Target, an EthD family reductase from Actinomycetota: MSKEPQTFAKWVVIWNLPPDTDVEAWEEWYWGHHVPLAIKMPGQVKYTVSKVEHVMYGAGYYRIAEQFFPDMDTLLASINSPEGKAVADDAGEFVVDLQLLASVETDVALDN

Starting minibinder: QLDRPFAVPARPLTAEEYAEALREFRETGEPVDLTGDGAGEIREVPFKNRTNFAFYLVRQLAKALLAQ

Structure prediction before any mutation:
């Protein structure tokens, strides 16, 4: 009895820290200021942030943020909203090597 | 860093035009001139840095995609 696949639109943000960044201060700003702004972006149904522990191969990044929306139009409207602009403006000088992806995600049922 | 306001069209371009500008920016690392395609009016938009310019283009692309 397989679960029907559920799809989302997912906004993916990947970055490094600028050279000479005080990592502890950056994390304090991130959790204390930036994340509260990102939570306000409309329409999201899930929001996860991760910290890269090991770069196993390829380009190295510091963190990944993922925001999930019911569909692509909701995602696009959210990043174009006043709240989305505020998040982008807040990040502007605190990140480098920025990757921004809008994807369609499907839950793949596992056999177990 | 960007030292001055960047000239952009007063009206939005197409999604295809913004997507091409983003591809060019990704490939070159340099801000892309948006003034060349038929816009009758130009405005200056302040950008603090390349990251702010990328986010501006991303928001314009998102708006154009919604309008399709």

All structures and binding changes here are computed predictions, not measurements.

## Mutant 1

Problem: Classify the binder edits asparagine 49 to serine, phenylalanine 55 to asparagine and arginine 59 to phenylalanine as affinity-enhancing, affinity-reducing or neutral.

Solution: Predicted to be about neutral, so the starting design remains the parent sequence. Binder Phe55 originally rests against target Ala88, Leu98 and Leu100. In a shifted pose, the new Phe59 covers these and target Trp11, while Asn55 hydrogen-bonds to the target backbone at Gly92 and Val95. Ser49 loses the bond to target Gly92. One ring seems to stand in for the other.

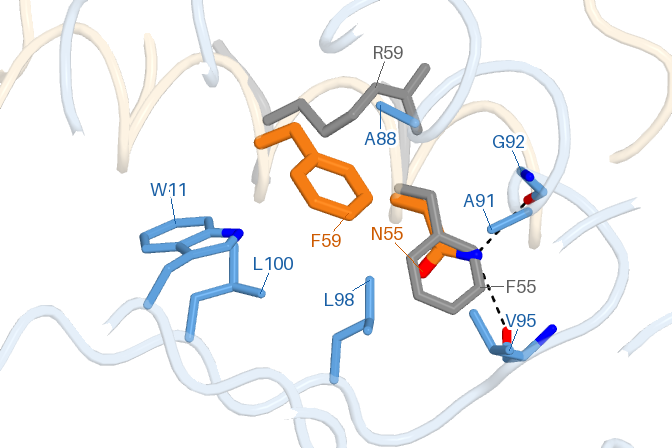
Arginine 59 to phenylalanine and phenylalanine 55 to asparagine near target Trp11, Leu98 and Leu100, with the old binder overlaid on the new pose (old side chains gray, new orange, target blue). Each close-up shows one of several predicted models, with close polar atoms joined by dashes; the text counts only contacts that most of the models share.

## Mutant 2

Problem: Tighter or looser binding after phenylalanine 55 to leucine, leucine 65 to alanine and leucine 66 to isoleucine?

Solution: Far looser, by prediction, with no reliable placement. All three sit on the binder's second helix, where Leu65 and Leu66 both touch target Leu76. Shrinking or reshaping them together probably leaves too little hydrophobic contact.

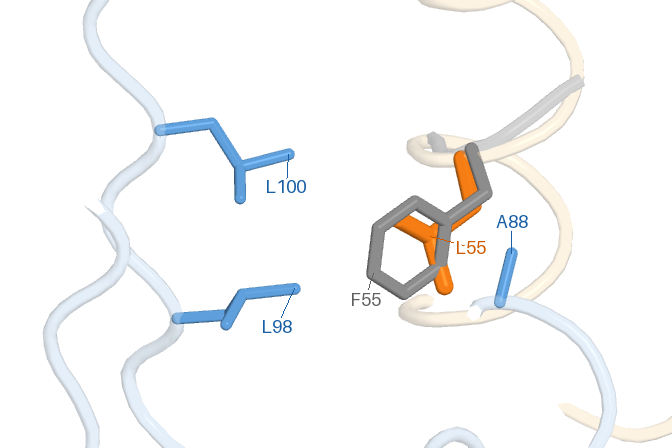
Phenylalanine 55 to leucine beside target Ala88, Leu98 and Leu100.

## Mutant 3

Problem: Should arginine 59 to tryptophan with alanine 62 to tyrosine be avoided?

Solution: Yes, predicted binding drops sharply, and the pose is uncertain. Binder Arg59 lies along target Lys85, and little Ala62 fits against target Leu76 and Ile79. Two large rings may crowd this helix-to-helix contact.

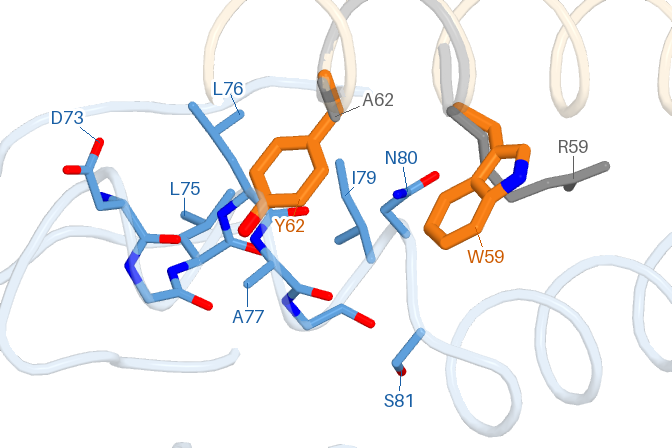
Arginine 59 to tryptophan and alanine 62 to tyrosine, overlaid on the parent's pose near target Leu76, Ile79 and Asn80.

## Mutant 4

Problem: Statement: proline 5 to arginine, proline 46 to histidine and arginine 50 to lysine would impair recognition of the target. True?

Solution: Not true; predicted recognition improves, and this becomes the parent sequence. None of these positions steadily touches the target before or after, so contacts do not explain the gain. Removing prolines from two binder strands might help the fold.

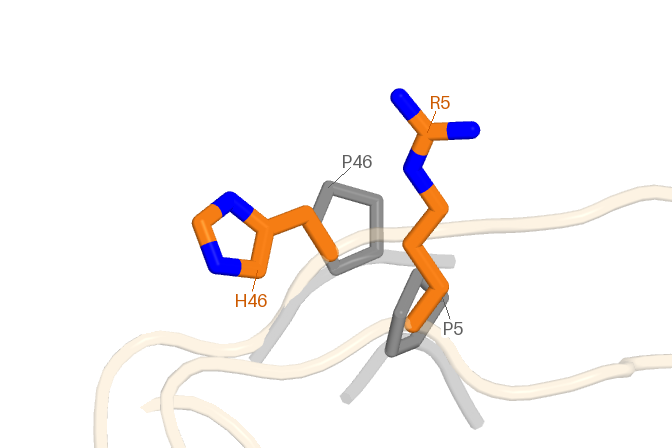
Proline 5 to arginine and proline 46 to histidine, with no target residue nearby.

## Mutant 5

Problem: Do threonine 51 to glutamate, arginine 59 to glutamine and alanine 62 to lysine compromise binding relative to the parent sequence?

Solution: Yes, severely in the model, which finds no dependable pose. Binder Thr51 sits against target Gly92, and Ala62 against target Leu76 and Ile79. Long, charged side chains plausibly suit neither close fit.

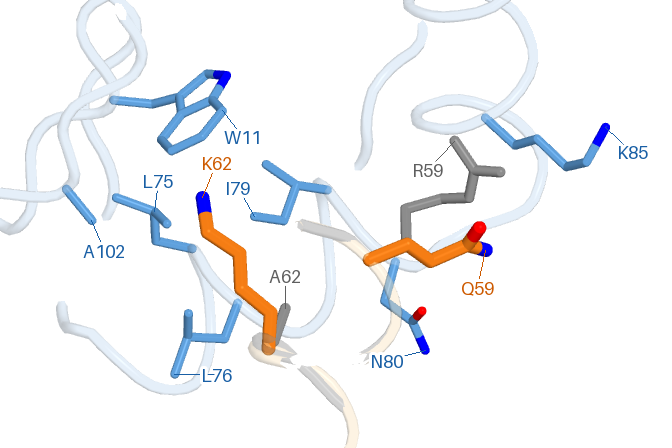
Arginine 59 to glutamine and alanine 62 to lysine, overlaid on the parent's pose near target Leu76, Ile79 and Lys85.

## Mutant 6

Problem: Is alanine 62 to serine with leucine 66 to valine affinity-enhancing, affinity-reducing or neutral?

Solution: Affinity-reducing, as computed. Binder Ser62 keeps alanine's contacts but brings a hydroxyl to a greasy spot. Val66 reaches only target Leu76, whereas leucine also reaches target Asp73 and Ala77. Either edit could be responsible.

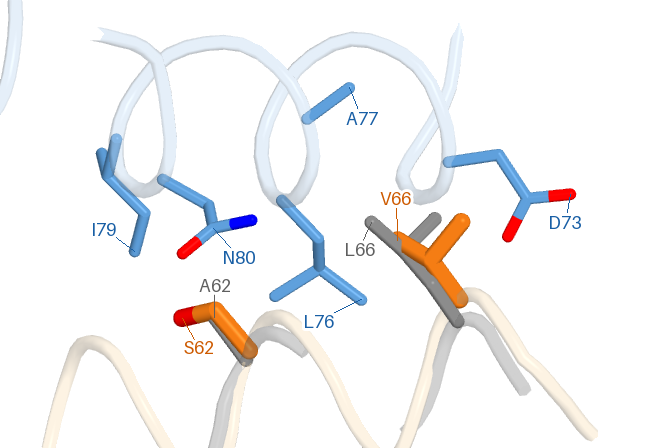
Leucine 66 to valine and alanine 62 to serine facing target Asp73, Leu76, Ala77 and Ile79.

## Mutant 7

Problem: Does binding tighten or loosen with valine 58 to leucine, lysine 63 to arginine and leucine 66 to alanine?

Solution: It is predicted to loosen greatly, with no trustworthy pose. Binder Val58 meets target Trp11, where leucine may be too bulky, and alanine would give up much of Leu66's reach. Binder Lys63 only grazes target Asn80.

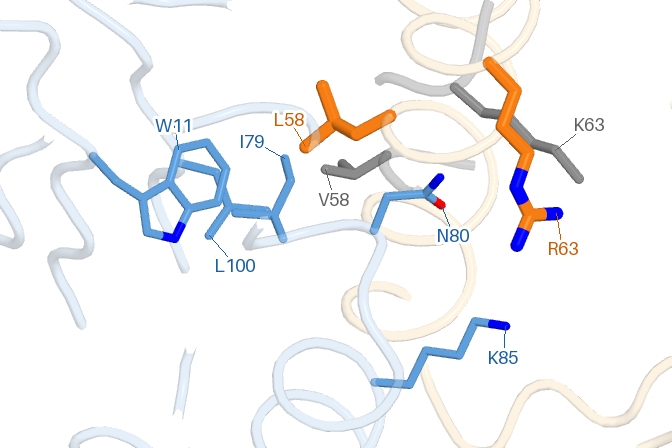
Valine 58 to leucine and lysine 63 to arginine near target Trp11 and Asn80.

## Mutant 8

Problem: Should phenylalanine 55 to isoleucine, valine 58 to leucine and leucine 66 to lysine be avoided?

Solution: Yes, as a set: modelled binding falls steeply and the placement is unreliable. The binder loses its ring against target Leu98 and Leu100 and gains a charge where Leu66 meets target Leu76. Both probably cost hydrophobic contact.

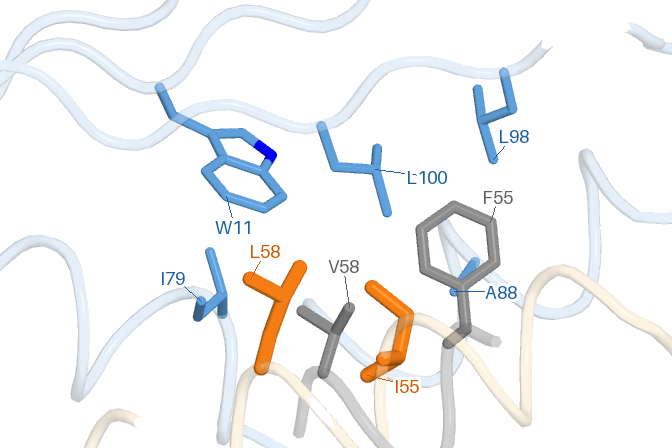
Phenylalanine 55 to isoleucine and valine 58 to leucine near target Trp11, Leu98 and Leu100.

## Mutant 9

Problem: Statement: asparagine 52 to aspartate, phenylalanine 55 to leucine and leucine 66 to phenylalanine would impair recognition. True?

Solution: True, predicted recognition suffers badly, and no clear pose emerges. Binder Asn52 brushes target Asp89, which could repel an aspartate. Exchanging the ring and the leucine may also spoil the fit at both hydrophobic patches.

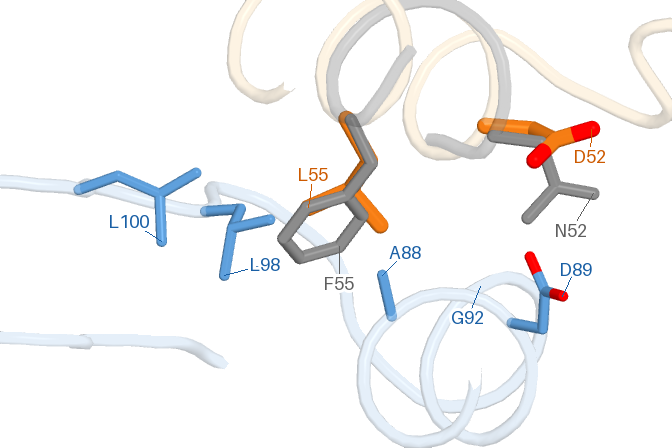
Phenylalanine 55 to leucine and asparagine 52 to aspartate near target Asp89, Leu98 and Leu100.

## Mutant 10

Problem: Do alanine 19 to arginine and threonine 51 to valine compromise binding?

Solution: No, they are a predicted improvement, and both enter the parent sequence. Valine replaces threonine's hydroxyl with a methyl, keeping the contact with target Gly92 and adding one with target Val95. That nonpolar contact is the likelier cause, since binder position 19 has no steady target partner, but neither edit is tried alone.

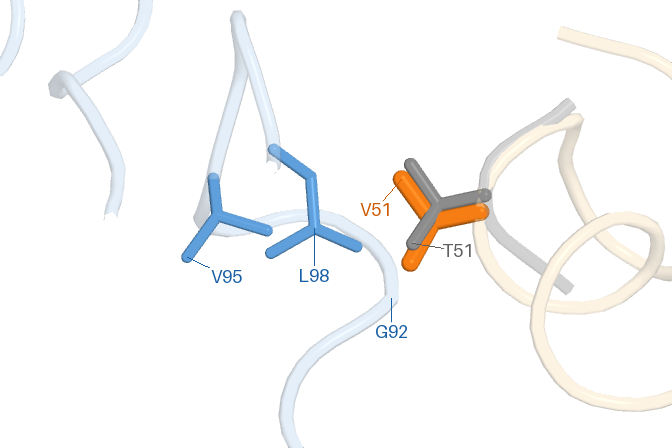
Threonine 51 to valine beside target Gly92, Val95 and Leu98.

## Mutant 11

Problem: Classify asparagine 52 to valine with arginine 59 to tryptophan: affinity-enhancing, affinity-reducing or neutral?

Solution: Strongly affinity-reducing, by prediction. Binder Trp59 hydrogen-bonds to the backbone of target Ile79 and removes arginine's like-charge pairing with target Lys85. However, binder residues 59 and 63 both leave target Asn80, and Val52 only skims target Gly92. These modest changes hardly explain so large a drop.

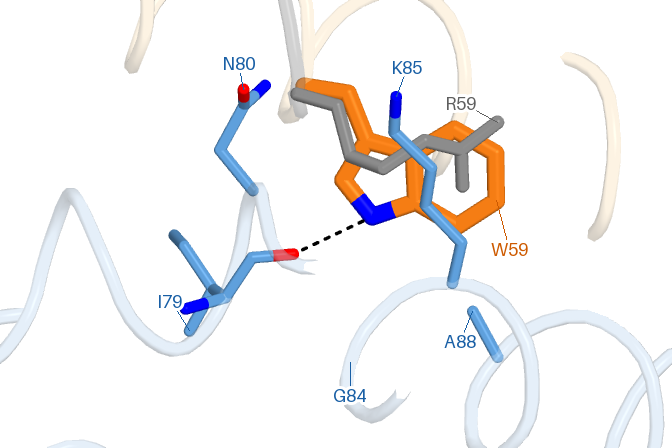
Arginine 59 to tryptophan among target Ile79, Asn80, Lys85 and Ala88.

## Mutant 12

Problem: Tighter or looser after lysine 48 to arginine, asparagine 49 to aspartate and leucine 66 to methionine?

Solution: Looser, the model says. In the binder's loop, Arg48 trades lysine's salt bridge with target Glu93 for a bond to the backbone of target Asp89. Asp49 bonds to the backbone of target Glu93 but brings a like charge close to it. Met66 loses target Asp73. Poorer charge pairing may outweigh the new hydrogen bonds.

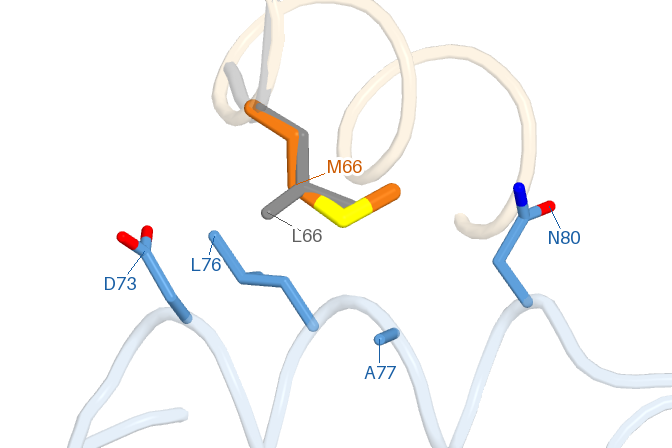
Leucine 66 to methionine beside target Asp73, Leu76 and Ala77.

## Mutant 13

Problem: Should valine 51 to isoleucine, asparagine 52 to tryptophan and phenylalanine 55 to isoleucine be avoided?

Solution: Yes, together they greatly weaken predicted binding. Binder Ile55 retains target Ala88 but misses Leu98 and Leu100. Ile51 swaps target Val95 for Leu98, and Trp52 leans on target Asp89 and Gly92. Neither appears to make up for the missing phenylalanine.

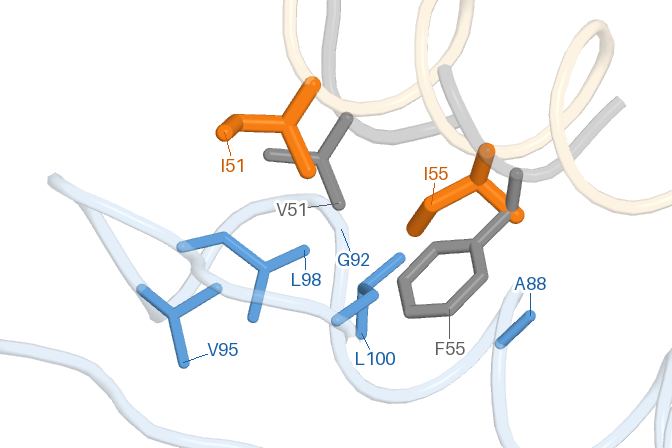
Valine 51 to isoleucine and phenylalanine 55 to isoleucine near target Ala88, Val95, Leu98 and Leu100.

## Mutant 14

Problem: Statement: valine 51 to threonine, asparagine 52 to glutamate and leucine 65 to lysine would impair recognition. True?

Solution: True, recognition is predicted to decline. Binder Thr51 loses target Val95, and Glu52 finds no steady partner. Lys65 still touches target Leu76, though a charged residue is probably a poorer match for it.

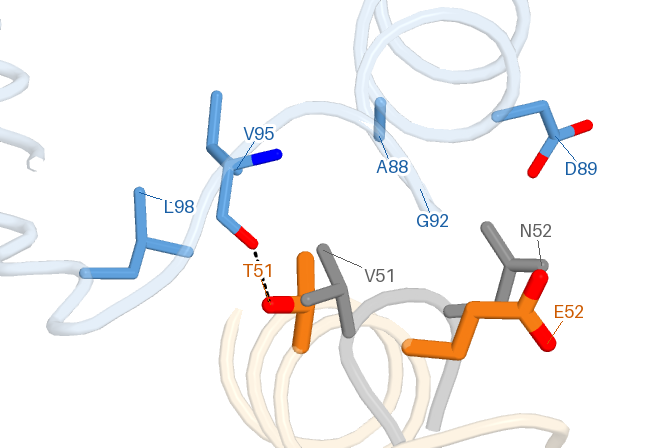
Valine 51 to threonine and asparagine 52 to glutamate near target Asp89, Gly92 and Val95.

## Mutant 15

Problem: Do phenylalanine 55 to methionine, alanine 62 to glutamate and leucine 66 to glutamine compromise binding?

Solution: Yes, heavily in the prediction, leaving the pose unresolved. Polar groups replace two binder side chains that cover target Leu76, and flexible methionine replaces the ring. Both hydrophobic patches are likely to suffer.

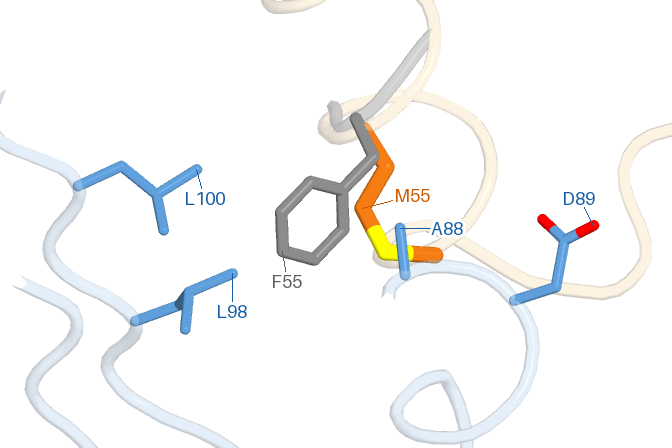
Phenylalanine 55 to methionine, overlaid on the parent's pose near target Ala88, Leu98 and Leu100.

## Mutant 16

Problem: Are arginine 26 to alanine, valine 51 to threonine and asparagine 52 to glutamate affinity-enhancing, affinity-reducing or neutral?

Solution: Predicted to be affinity-reducing. Binder Thr51 gains a hydrogen bond to the backbone of target Gly92 but loses target Val95, and Glu52 sits near the like-charged target Asp89. Binder position 26 makes no steady contact either way.

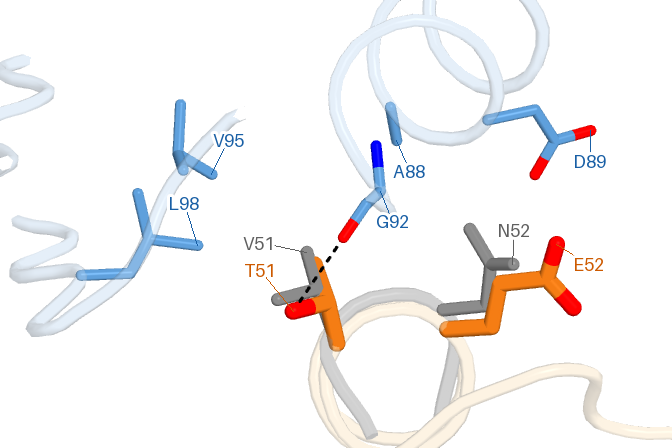
Valine 51 to threonine and asparagine 52 to glutamate beside target Asp89, Gly92 and Val95.

## Mutant 17

Problem: Tighter or looser binding after arginine 5 to proline, valine 51 to threonine and asparagine 52 to glutamate?

Solution: Looser, as modelled. Binder position 5 stays off the interface. Thr51 again misses target Val95, Glu52 nears target Asp89, and binder Lys48 loses its salt bridge. The edits at 51 and 52 accompany a decline in three settings, which implicates the pair without separating them.

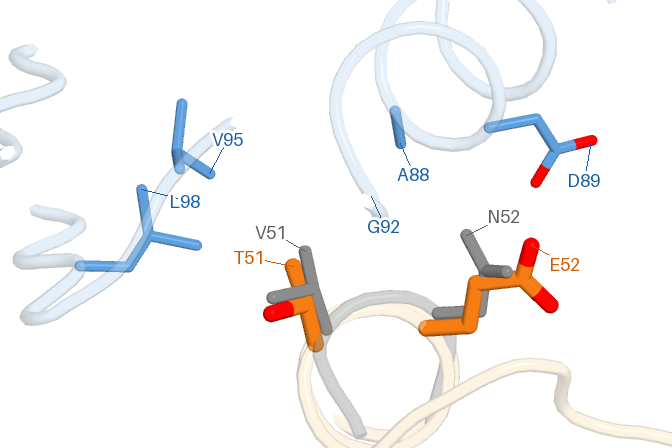
Valine 51 to threonine and asparagine 52 to glutamate facing target Asp89, Gly92 and Val95.

## Mutant 18

Problem: Should arginine 59 to methionine, leucine 65 to phenylalanine and leucine 66 to histidine be avoided?

Solution: Yes, computed binding drops a long way, without a credible pose. Methionine removes the like charge beside target Lys85, but rigid rings may fit target Leu76 less well than the binder's two leucines.

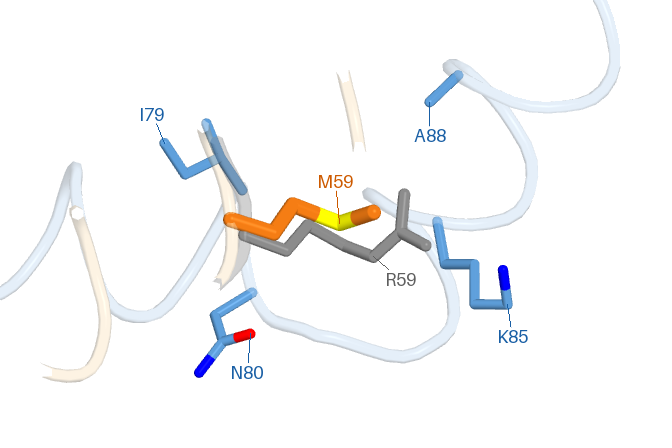
Arginine 59 to methionine near target Ile79, Asn80 and Lys85.

## Mutant 19

Problem: Statement: phenylalanine 6 to leucine, phenylalanine 53 to tyrosine and valine 58 to alanine would impair recognition. True?

Solution: Not true; predicted recognition improves, and all three edits are kept. Binder Ala58 gives up target Trp11 and only lightly touches target Ile79 and Leu100, while positions 6 and 53 have no steady target contact. A smaller residue at 58 might let the helix settle, but the contacts do not explain the gain.

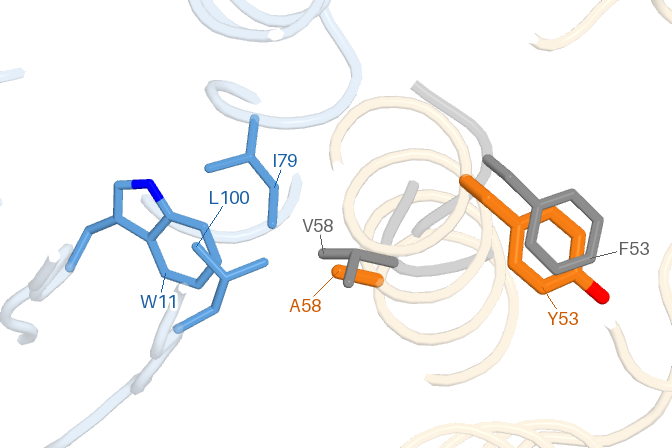
Valine 58 to alanine and phenylalanine 53 to tyrosine, with target Trp11, Ile79 and Leu100.

## What the target wants

Mutant 19, which carries the edits of mutants 4 and 10, is the best design, with a confident modelled interface and far better predicted binding than the start.

Final sequence: QLDRRLAVPARPLTAEEYREALREFRETGEPVDLTGDGAGEIREVHFKNKVNYAFYLARQLAKALLAQ

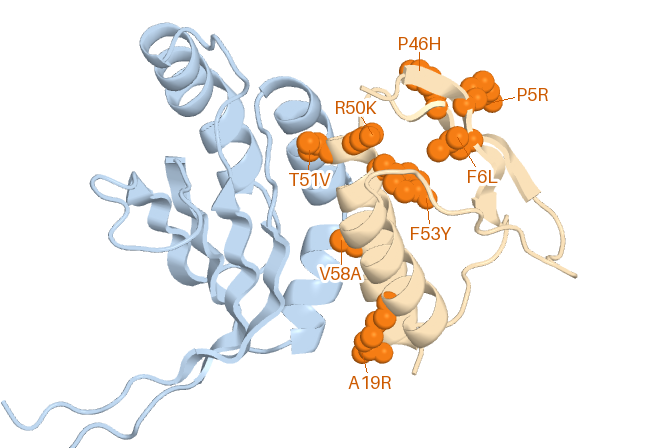
The final complex, with the target pale blue, the binder pale orange and side chains changed from the start as orange spheres.

The predictions favor a binder helix spanning two hydrophobic patches. At one, binder Phe55 covers target Ala88, Leu98 and Leu100, with nonpolar Val51 against target Gly92 and Val95. At the other, small Ala62 and the leucines at 65 and 66 surround target Leu76. Between them, the best design has a small residue at 58 and keeps Arg59 against target Ile79, Asn80 and Lys85, despite the like charge. In the binder's loop, Lys48 pairs with target Glu93, and Asn49 bonds to the backbone of target Gly92.

The predictions disfavor losing the ring at 55 without another to cover its patch, bulky or polar residues at 62, leucine at 58, replacements for Leu65 or Leu66, and acidic residues at 49 or 52 near target Glu93 and Asp89. Every mutant combines edits, so these preferences are inferred from groups of changes.